The target is a rosid protein, the disease resistance R13L4/SHOC-2-like LRR domain-containing protein.

Target sequence: MHDLSVLDVRSEGMDVLDLENIPEKPVFEFLQRLYLKGRLSKLPIWVSSLHSLIKIHLEWSRMDASPLEALQDLPNLLELQMVDSYTGDCLEFRAGTFGKLRLLVIEQFCQLKAILVLERAMPQLHTLKIIKCESMRILPIGIECLSCLEELILHGVNEELKDKVRQEEPLAIQHIKVIKT

Starting binder: QEPWLRPEIRREGNKIIWRYRFSAGENVVEVEVESDDESELERLSRLLARLLAELAAALAAAR

The predicted pose of the binder on its target:
Amino acid sequence: MHDLSVLDVRSEGMDVLDLENIPEKPVFEFLQRLYLKGRLSKLPIWVSSLHSLIKIHLEWSRMDASPLEALQDLPNLLELQMVDSYTGDCLEFRAGTFGKLRLLVIEQFCQLKAILVLERAMPQLHTLKIIKCESMRILPIGIECLSCLEELILHGVNEELKDKVRQEEPLAIQHIKVIKT
Amino acid sequence: QEPWLRPEIRREGNKIIWRYRFSAGENVVEVEVESDDESELERLSRLLARLLAELAAALAAAR
Repeated sequence: MHDLSVLDVRSEGMDVLDLENIPEKPVFEFLQRLYLKGRLSKLPIWVSSLHSLIKIHLEWSRMDASPLEALQDLPNLLELQMVDSYTGDCLEFRAGTFGKLRLLVIEQFCQLKAILVLERAMPQLHTLKIIKCESMRILPIGIECLSCLEELILHGVNEELKDKVRQEEPLAIQHIKVIKT
Repeated sequence: QEPWLRPEIRREGNKIIWRYRFSAGENVVEVEVESDDESELERLSRLLARLLAELAAALAAAR
């Protein structure tokens, strides 16, 4: 590896970060970890070409378009953490995407009501954390197909969802070894 | 803040790691690069200096 391995960009203001015109994509060819903390209108288009990425952390981005399209086909992505990154009510993991993803954290998506996991998405996902997503009243649709999922954390979701998991033990999550509410 | 702050340079095994941290008002950029060949040191240092200048300009324009 002869180029950058980590890029961490932070802003504590309300200004939208404009990272689209950052120079020279070859300098990022081997980037392994990307941390973007601050408002974004969208993920920069060049992120989708960073095939060496292993970890991505988005924080306070508050995008009105889903961040997943730019990330979904990254070939080596193992960990995706998103905190207050999306203002929509539905997050869709398209069929066959996120092939190596092992850890997914969705935190403080306050308007999120549904997560859709389509066929063969996230086939190696081991840990799913849904934290402070207070509008979520149902489990992710398609969670029963996450056959490698061993740990599910539901902290700060709607009480209706927590009660359903504790009392009904839905068939959709019976394959999961550790469930914490 | 001087945008060309000296890198923190460390070794981990046979790898040399540069860490640059740049602040412009509210924006913080941390750049880390590794190489397993010291002959690349001068080339990467010049590349990183240019990259930091361009990142600083991009972040200033976003304000």

Every structure and outcome here is computed, not measured, and real binding may differ.

## Three acidic residues

The starting binder has no reliable placement on the target, and so no contacts to read. What comes of E26→A + D36→Y + E54→M, which removes acids from two loops and the helix?

The predicted standing hardly moves. The candidate also lacks a clear placement, and the start remains the parent sequence.

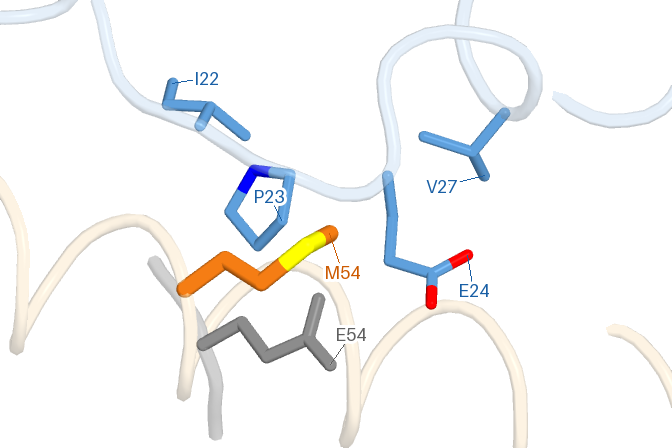
Binder E54→M with target I22, P23, E24 and V27, showing the old side chain in gray, the new in orange and target residues in blue. The close-ups each come from a single predicted structure, whose polar contacts are dashed; only those that persist from model to model count as bonds in the text.

## Rearranging charges

Suppose the binder's loop acid moves into strand 3 and its helix gains a lysine. How does E26→T + N27→E + A58→K fare?

It underperforms in silico and is dropped. Neither version docks convincingly, so contacts cannot say why.

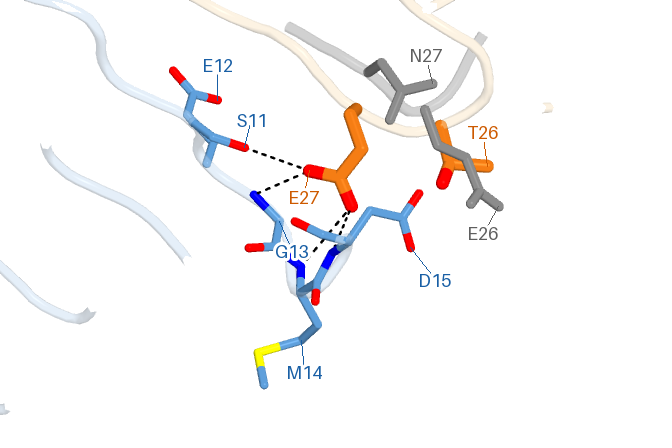
Binder N27→E + E26→T with target S11 through D15, the old binder overlaid on the new pose.

## Strand and helix together

What about E32→A + A58→H + L59→K, which takes an acid off binder strand 3 and makes the helix's far end more polar?

The replacements are predicted to be tolerated, but the placement stays uncertain and none is kept.

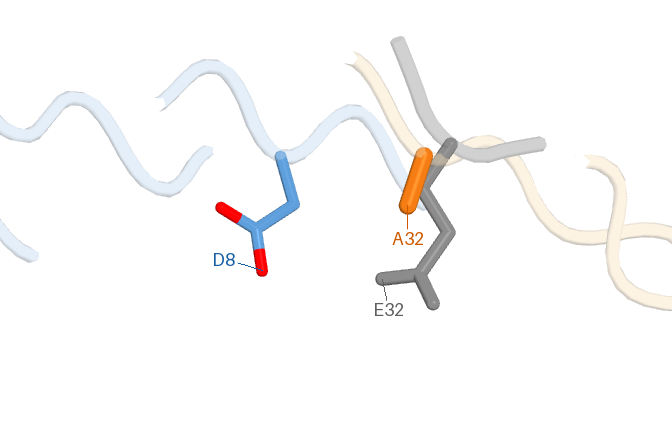
Binder E32→A with target D8, the old binder overlaid on the new pose.

## Uncharged side chains

Does E26→Q + L44→M + E54→V, neutralizing two binder acids and making a helix side chain more flexible, change the picture?

The computed result is much the same. With no dependable interface, the start is still the parent sequence.

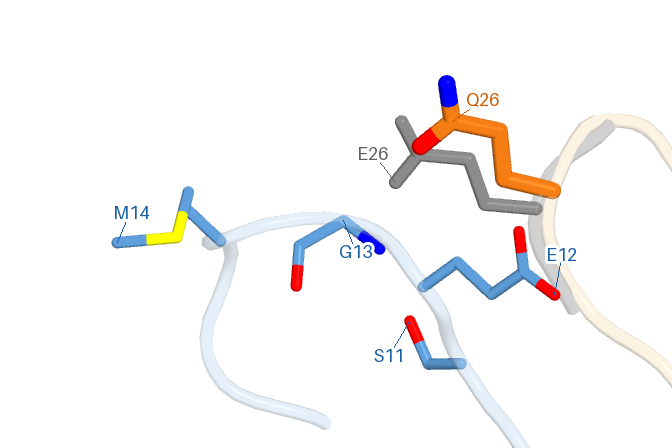
Binder E26→Q with target S11, E12, G13 and M14.

## Three helix leucines

What happens when three leucines of the binder's helix, none with an assignable target contact, take on charges through L44→K + L47→K + L48→E?

This candidate outperforms the start in silico and becomes the parent sequence. The binder now has a defined placement, with strand 3 paired alongside a target strand. Yet its K44 and K47 only graze target H2, and its E48 finds no consistent partner. Such light contacts do not explain the gain, and no single replacement can claim it.

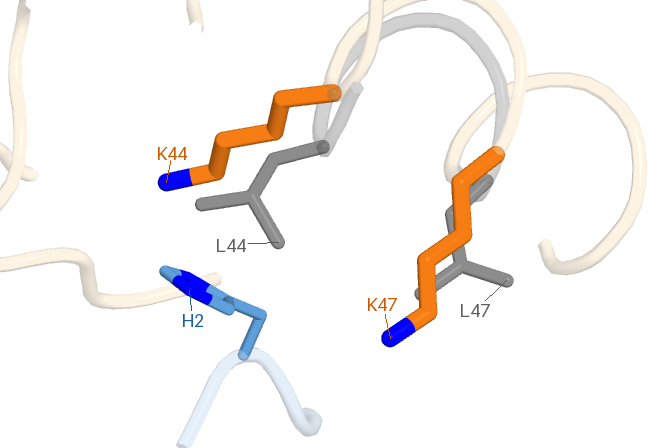
Binder L47→K + L44→K with target H2, the old binder overlaid on the new pose.

## Positions 30, 34 and 47

Binder E30 shares a backbone hydrogen bond with target D8, bringing two acids close. Binder E34 rests on target S5, and K47 brushes target H2. Where does E30→V + E34→S + K47→I lead?

It is predicted to be severely damaging and is discarded. The defined placement disappears, so any relief of repulsion at target D8 is apparently outweighed by other effects.

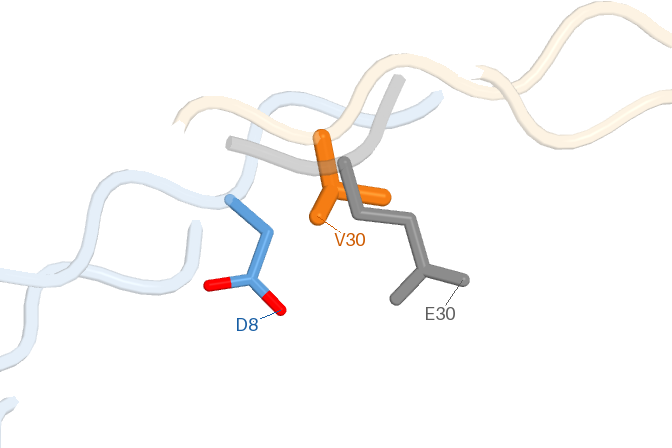
Binder E30→V with target D8.

## Larger hydrophobic residues

Binder V29 skims target L7, D8 and V9, while V31 lies against target L4 and helix residue A58 against target I22. How does the interface take the extra bulk of V29→I + V31→L + A58→M?

The candidate underperforms by a wide margin in silico, and the parent sequence stands. No reliable docking survives. Crowding is a plausible cause, though it cannot be traced to one position.

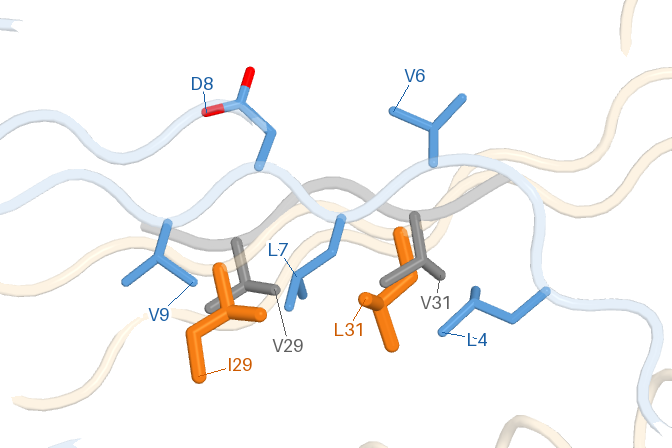
Binder V31→L + V29→I with target L4, V6, L7, D8 and V9.

## The start of strand 3

Binder N27 touches target V9. Binder V28 pairs its backbone with target R10 and leans on target E12, while E30 still sits by target D8. What follows from N27→L + V28→D + E30→R?

The combination is predicted to be advantageous and is carried forward. Binder L27 reaches target V9, S11 and L17, D28 keeps its backbone bond, and R30 adds a salt bridge to its pairing with target D8. Broader nonpolar contact and complementary charge may both help, despite a lost backbone bond between binder E26 and target E12.

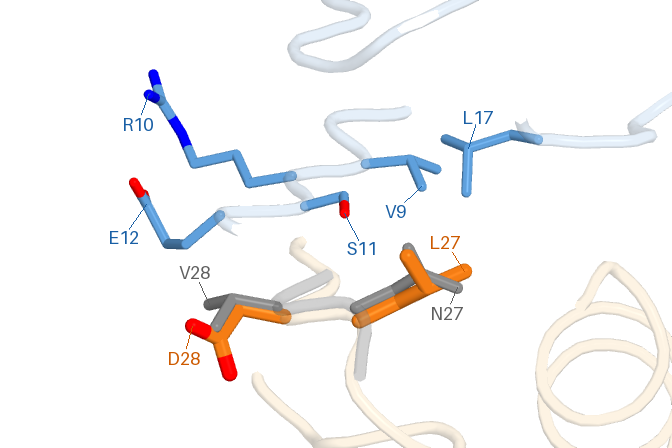
Binder N27→L + V28→D with target V9, R10, S11, E12 and L17.

## Alternating strand positions

Beyond R30 and its bridge to target D8, binder E32 bonds to the backbone of target S5 and V6. Binder E34 pairs with target D3 and touches S5. What does R30→A + E32→T + E34→R do to this row?

Heavy damage is predicted, and the candidate is set aside. Binder A30, T32 and R34 make backbone bonds with target D8, V6 and L4, respectively, but the binder shifts. Its E26 gains bonds to target E12 and G13 while its L27 loses its packing. Backbone pairing alone seems insufficient to preserve the fit.

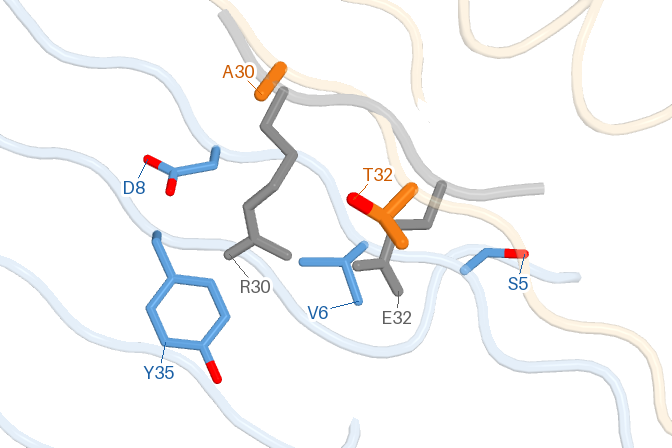
Binder E32→T + R30→A with target S5, V6, D8 and Y35.

## A ring, a glycine and an amide

Binder L27 covers target V9, S11 and L17, V31 meets target L4, and the terminal R63 forms a salt bridge with target D15. How does L27→F + V31→G + R63→Q compare?

It outperforms the parent sequence in silico and takes its place. Binder F27 lies on target S11 and L17, G31 scarcely reaches target L4 and V6, and Q63 touches target D15 without a bridge. Binder V29 now presses on target V9, and E26 bonds to the backbone of target E12 and G13. These gains may outweigh the loss of the binder's R30 salt bridge and its V33 and E34 contacts with target D3.

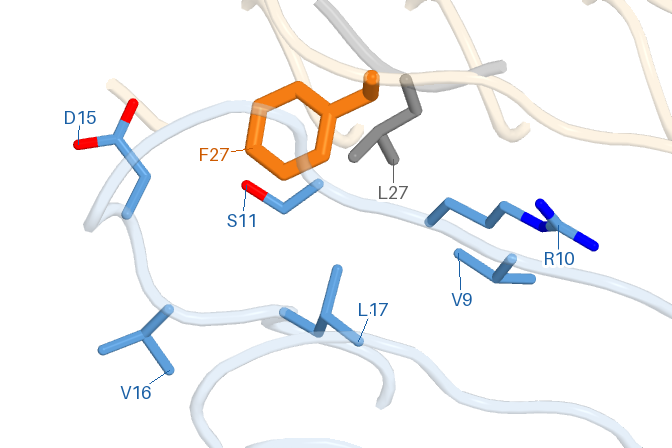
Binder L27→F with target V9, R10, S11, D15, V16 and L17.

## Position 30 alone

Binder R30 still pairs with and rests against target D8, but also lies near the positive target R10. What should we expect of R30→A by itself?

The replacement is predicted to be advantageous, and it is kept. Alanine preserves the backbone bond, while binder E26 trades its bond to target G13 for contact with target D15. Having lost its salt bridge, the arginine probably costs more in repulsion than it returns in packing. The earlier setback involving R30→A may therefore reflect its companions or its different background.

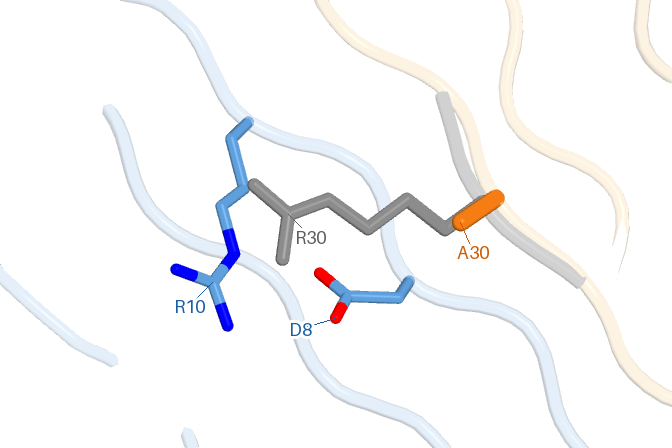
Binder R30→A with target D8 and R10.

## Reversing a charge

Binder D28 pairs with the backbone of target R10 and sits near another acid, target E12. Would D28→R make a difference?

It is predicted to be tolerated, with no clear gain, so D28 stays. The arginine keeps the backbone bond and forms a salt bridge with target E12. Perhaps the cost of shedding water and ordering a long side chain cancels that attraction.

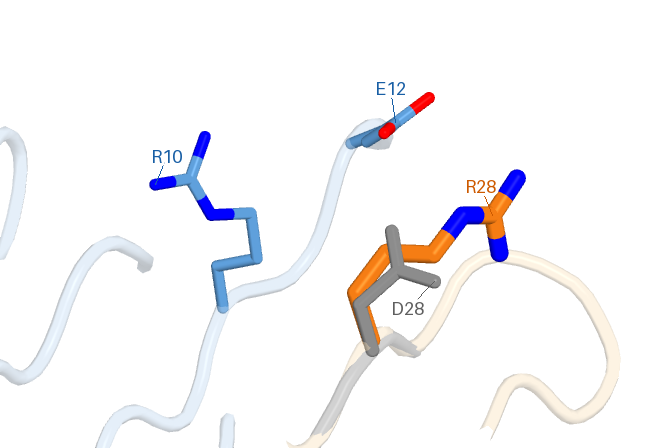
Binder D28→R with target R10 and E12.

## An aromatic on the helix

Binder L59 nestles against target L17 and D18. What is the effect of L59→Y?

Tyrosine underperforms in silico, so leucine remains. The ring extends the contact to target V9 and L19, and binder E26 regains its bond to target G13, but binder E26 and Q63 both leave target D15. The larger residue may disturb the neighboring fit even as it touches more of the target.

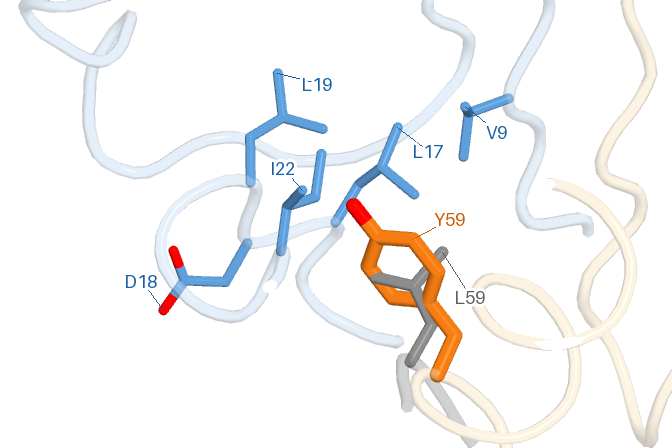
Binder L59→Y with target V9, L17, D18, L19 and I22.

## Across two strands

From strand 2, binder R19 forms a salt bridge with target D8. On strand 3, A30 pairs with that same residue, and E32 with target S5 and V6. How does R19→Q + A30→L + E32→K turn out?

It badly underperforms in silico and is rejected. The binder no longer docks reliably. Losing the bridge could matter, but so could the added bulk at 30 or the reversed charge at 32.

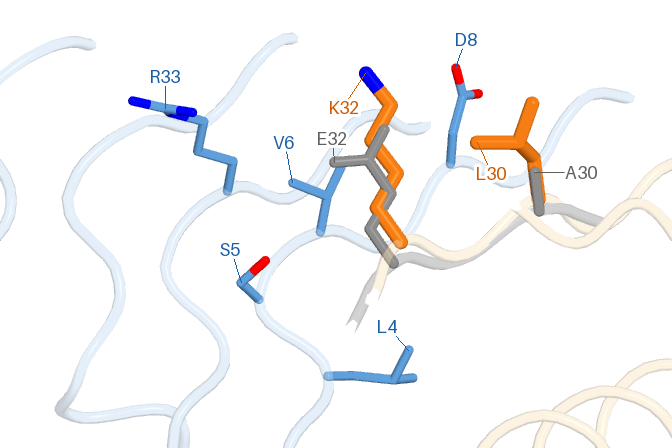
Binder E32→K + A30→L with target L4, S5, V6, D8 and R33.

## Strand, loop and helix

Binder I9, in strand 1, has no lasting target contact, and by now neither does A58. Binder E26 pairs with target E12 and touches target G13 and the similarly charged D15. What does I9→V + E26→K + A58→H bring?

The set is predicted to be advantageous and is adopted. Binder V9 still lacks a steady partner, while K26 keeps the backbone bond and lies against target E12. Binder H58 hydrogen-bonds to the side chain and backbone of target D18 and touches target I22. Binder A62 also meets target D18, and F27 reaches target D15 as Q63 leaves it.

Less repulsion and a better attached helix are plausible reasons, though neither is isolated. A58→H also appears in an early candidate that gains nothing, so any benefit may depend on context.

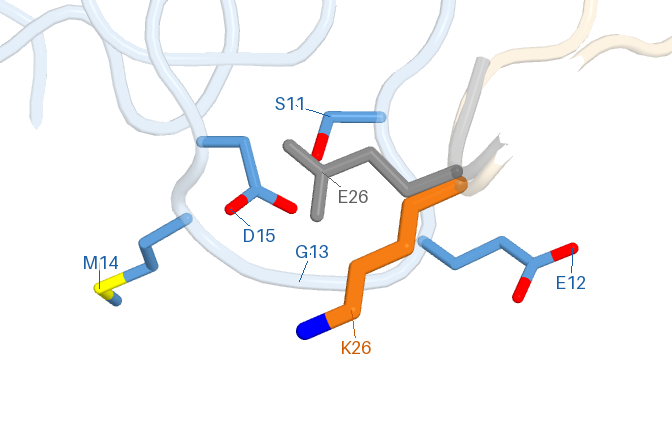
Binder E26→K with target S11, E12, G13, M14 and D15.

## What this target wants

That candidate is the best overall, far outperforming the start in silico with a confidently predicted interface.

Final binder: QEPWLRPEVRREGNKIIWRYRFSAGKFDVAGEVESDDESELERKSRKEARLLAELAAHLAAAQ

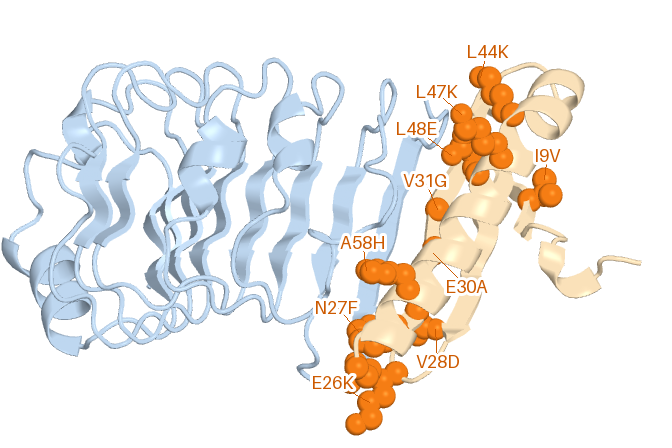
The whole final complex, with the target pale blue, the binder pale orange and side chains that differ from the start as orange spheres.

The predictions favor a binder that pairs its backbone along the target's strand and adjoining loop: binder positions 26, 28, 30 and 32 meet target E12, R10, D8 and S5/V6, respectively. Along this row they favor a large hydrophobic residue at 27, against target S11 and L17, and a small one at 30, with binder R19 supplying the salt bridge to target D8. Position 28 accepts aspartate or arginine. Binder K26, V29, G31, E32 and E34 belong to the favored arrangement, though each is tested only in combination.

The helix supplies the other contact surface. Its charged K44, K47 and E48 meet target M1 through L4. Its leucines at 51, 52, 55 and 59 cover nonpolar target residues F28, L4, L19, I22 and L17, and its H58 offers hydrogen bonds to target D18.

The predictions disfavor tyrosine at binder position 59 and an arginine at 30 that lacks a salt bridge. They also disfavor the combinations that enlarge 29, 31 and 58 together or remove the glutamate at 32 or 34 from a docked binder. Preserving the fit of strand and helix appears to count for more than simply adding contacts.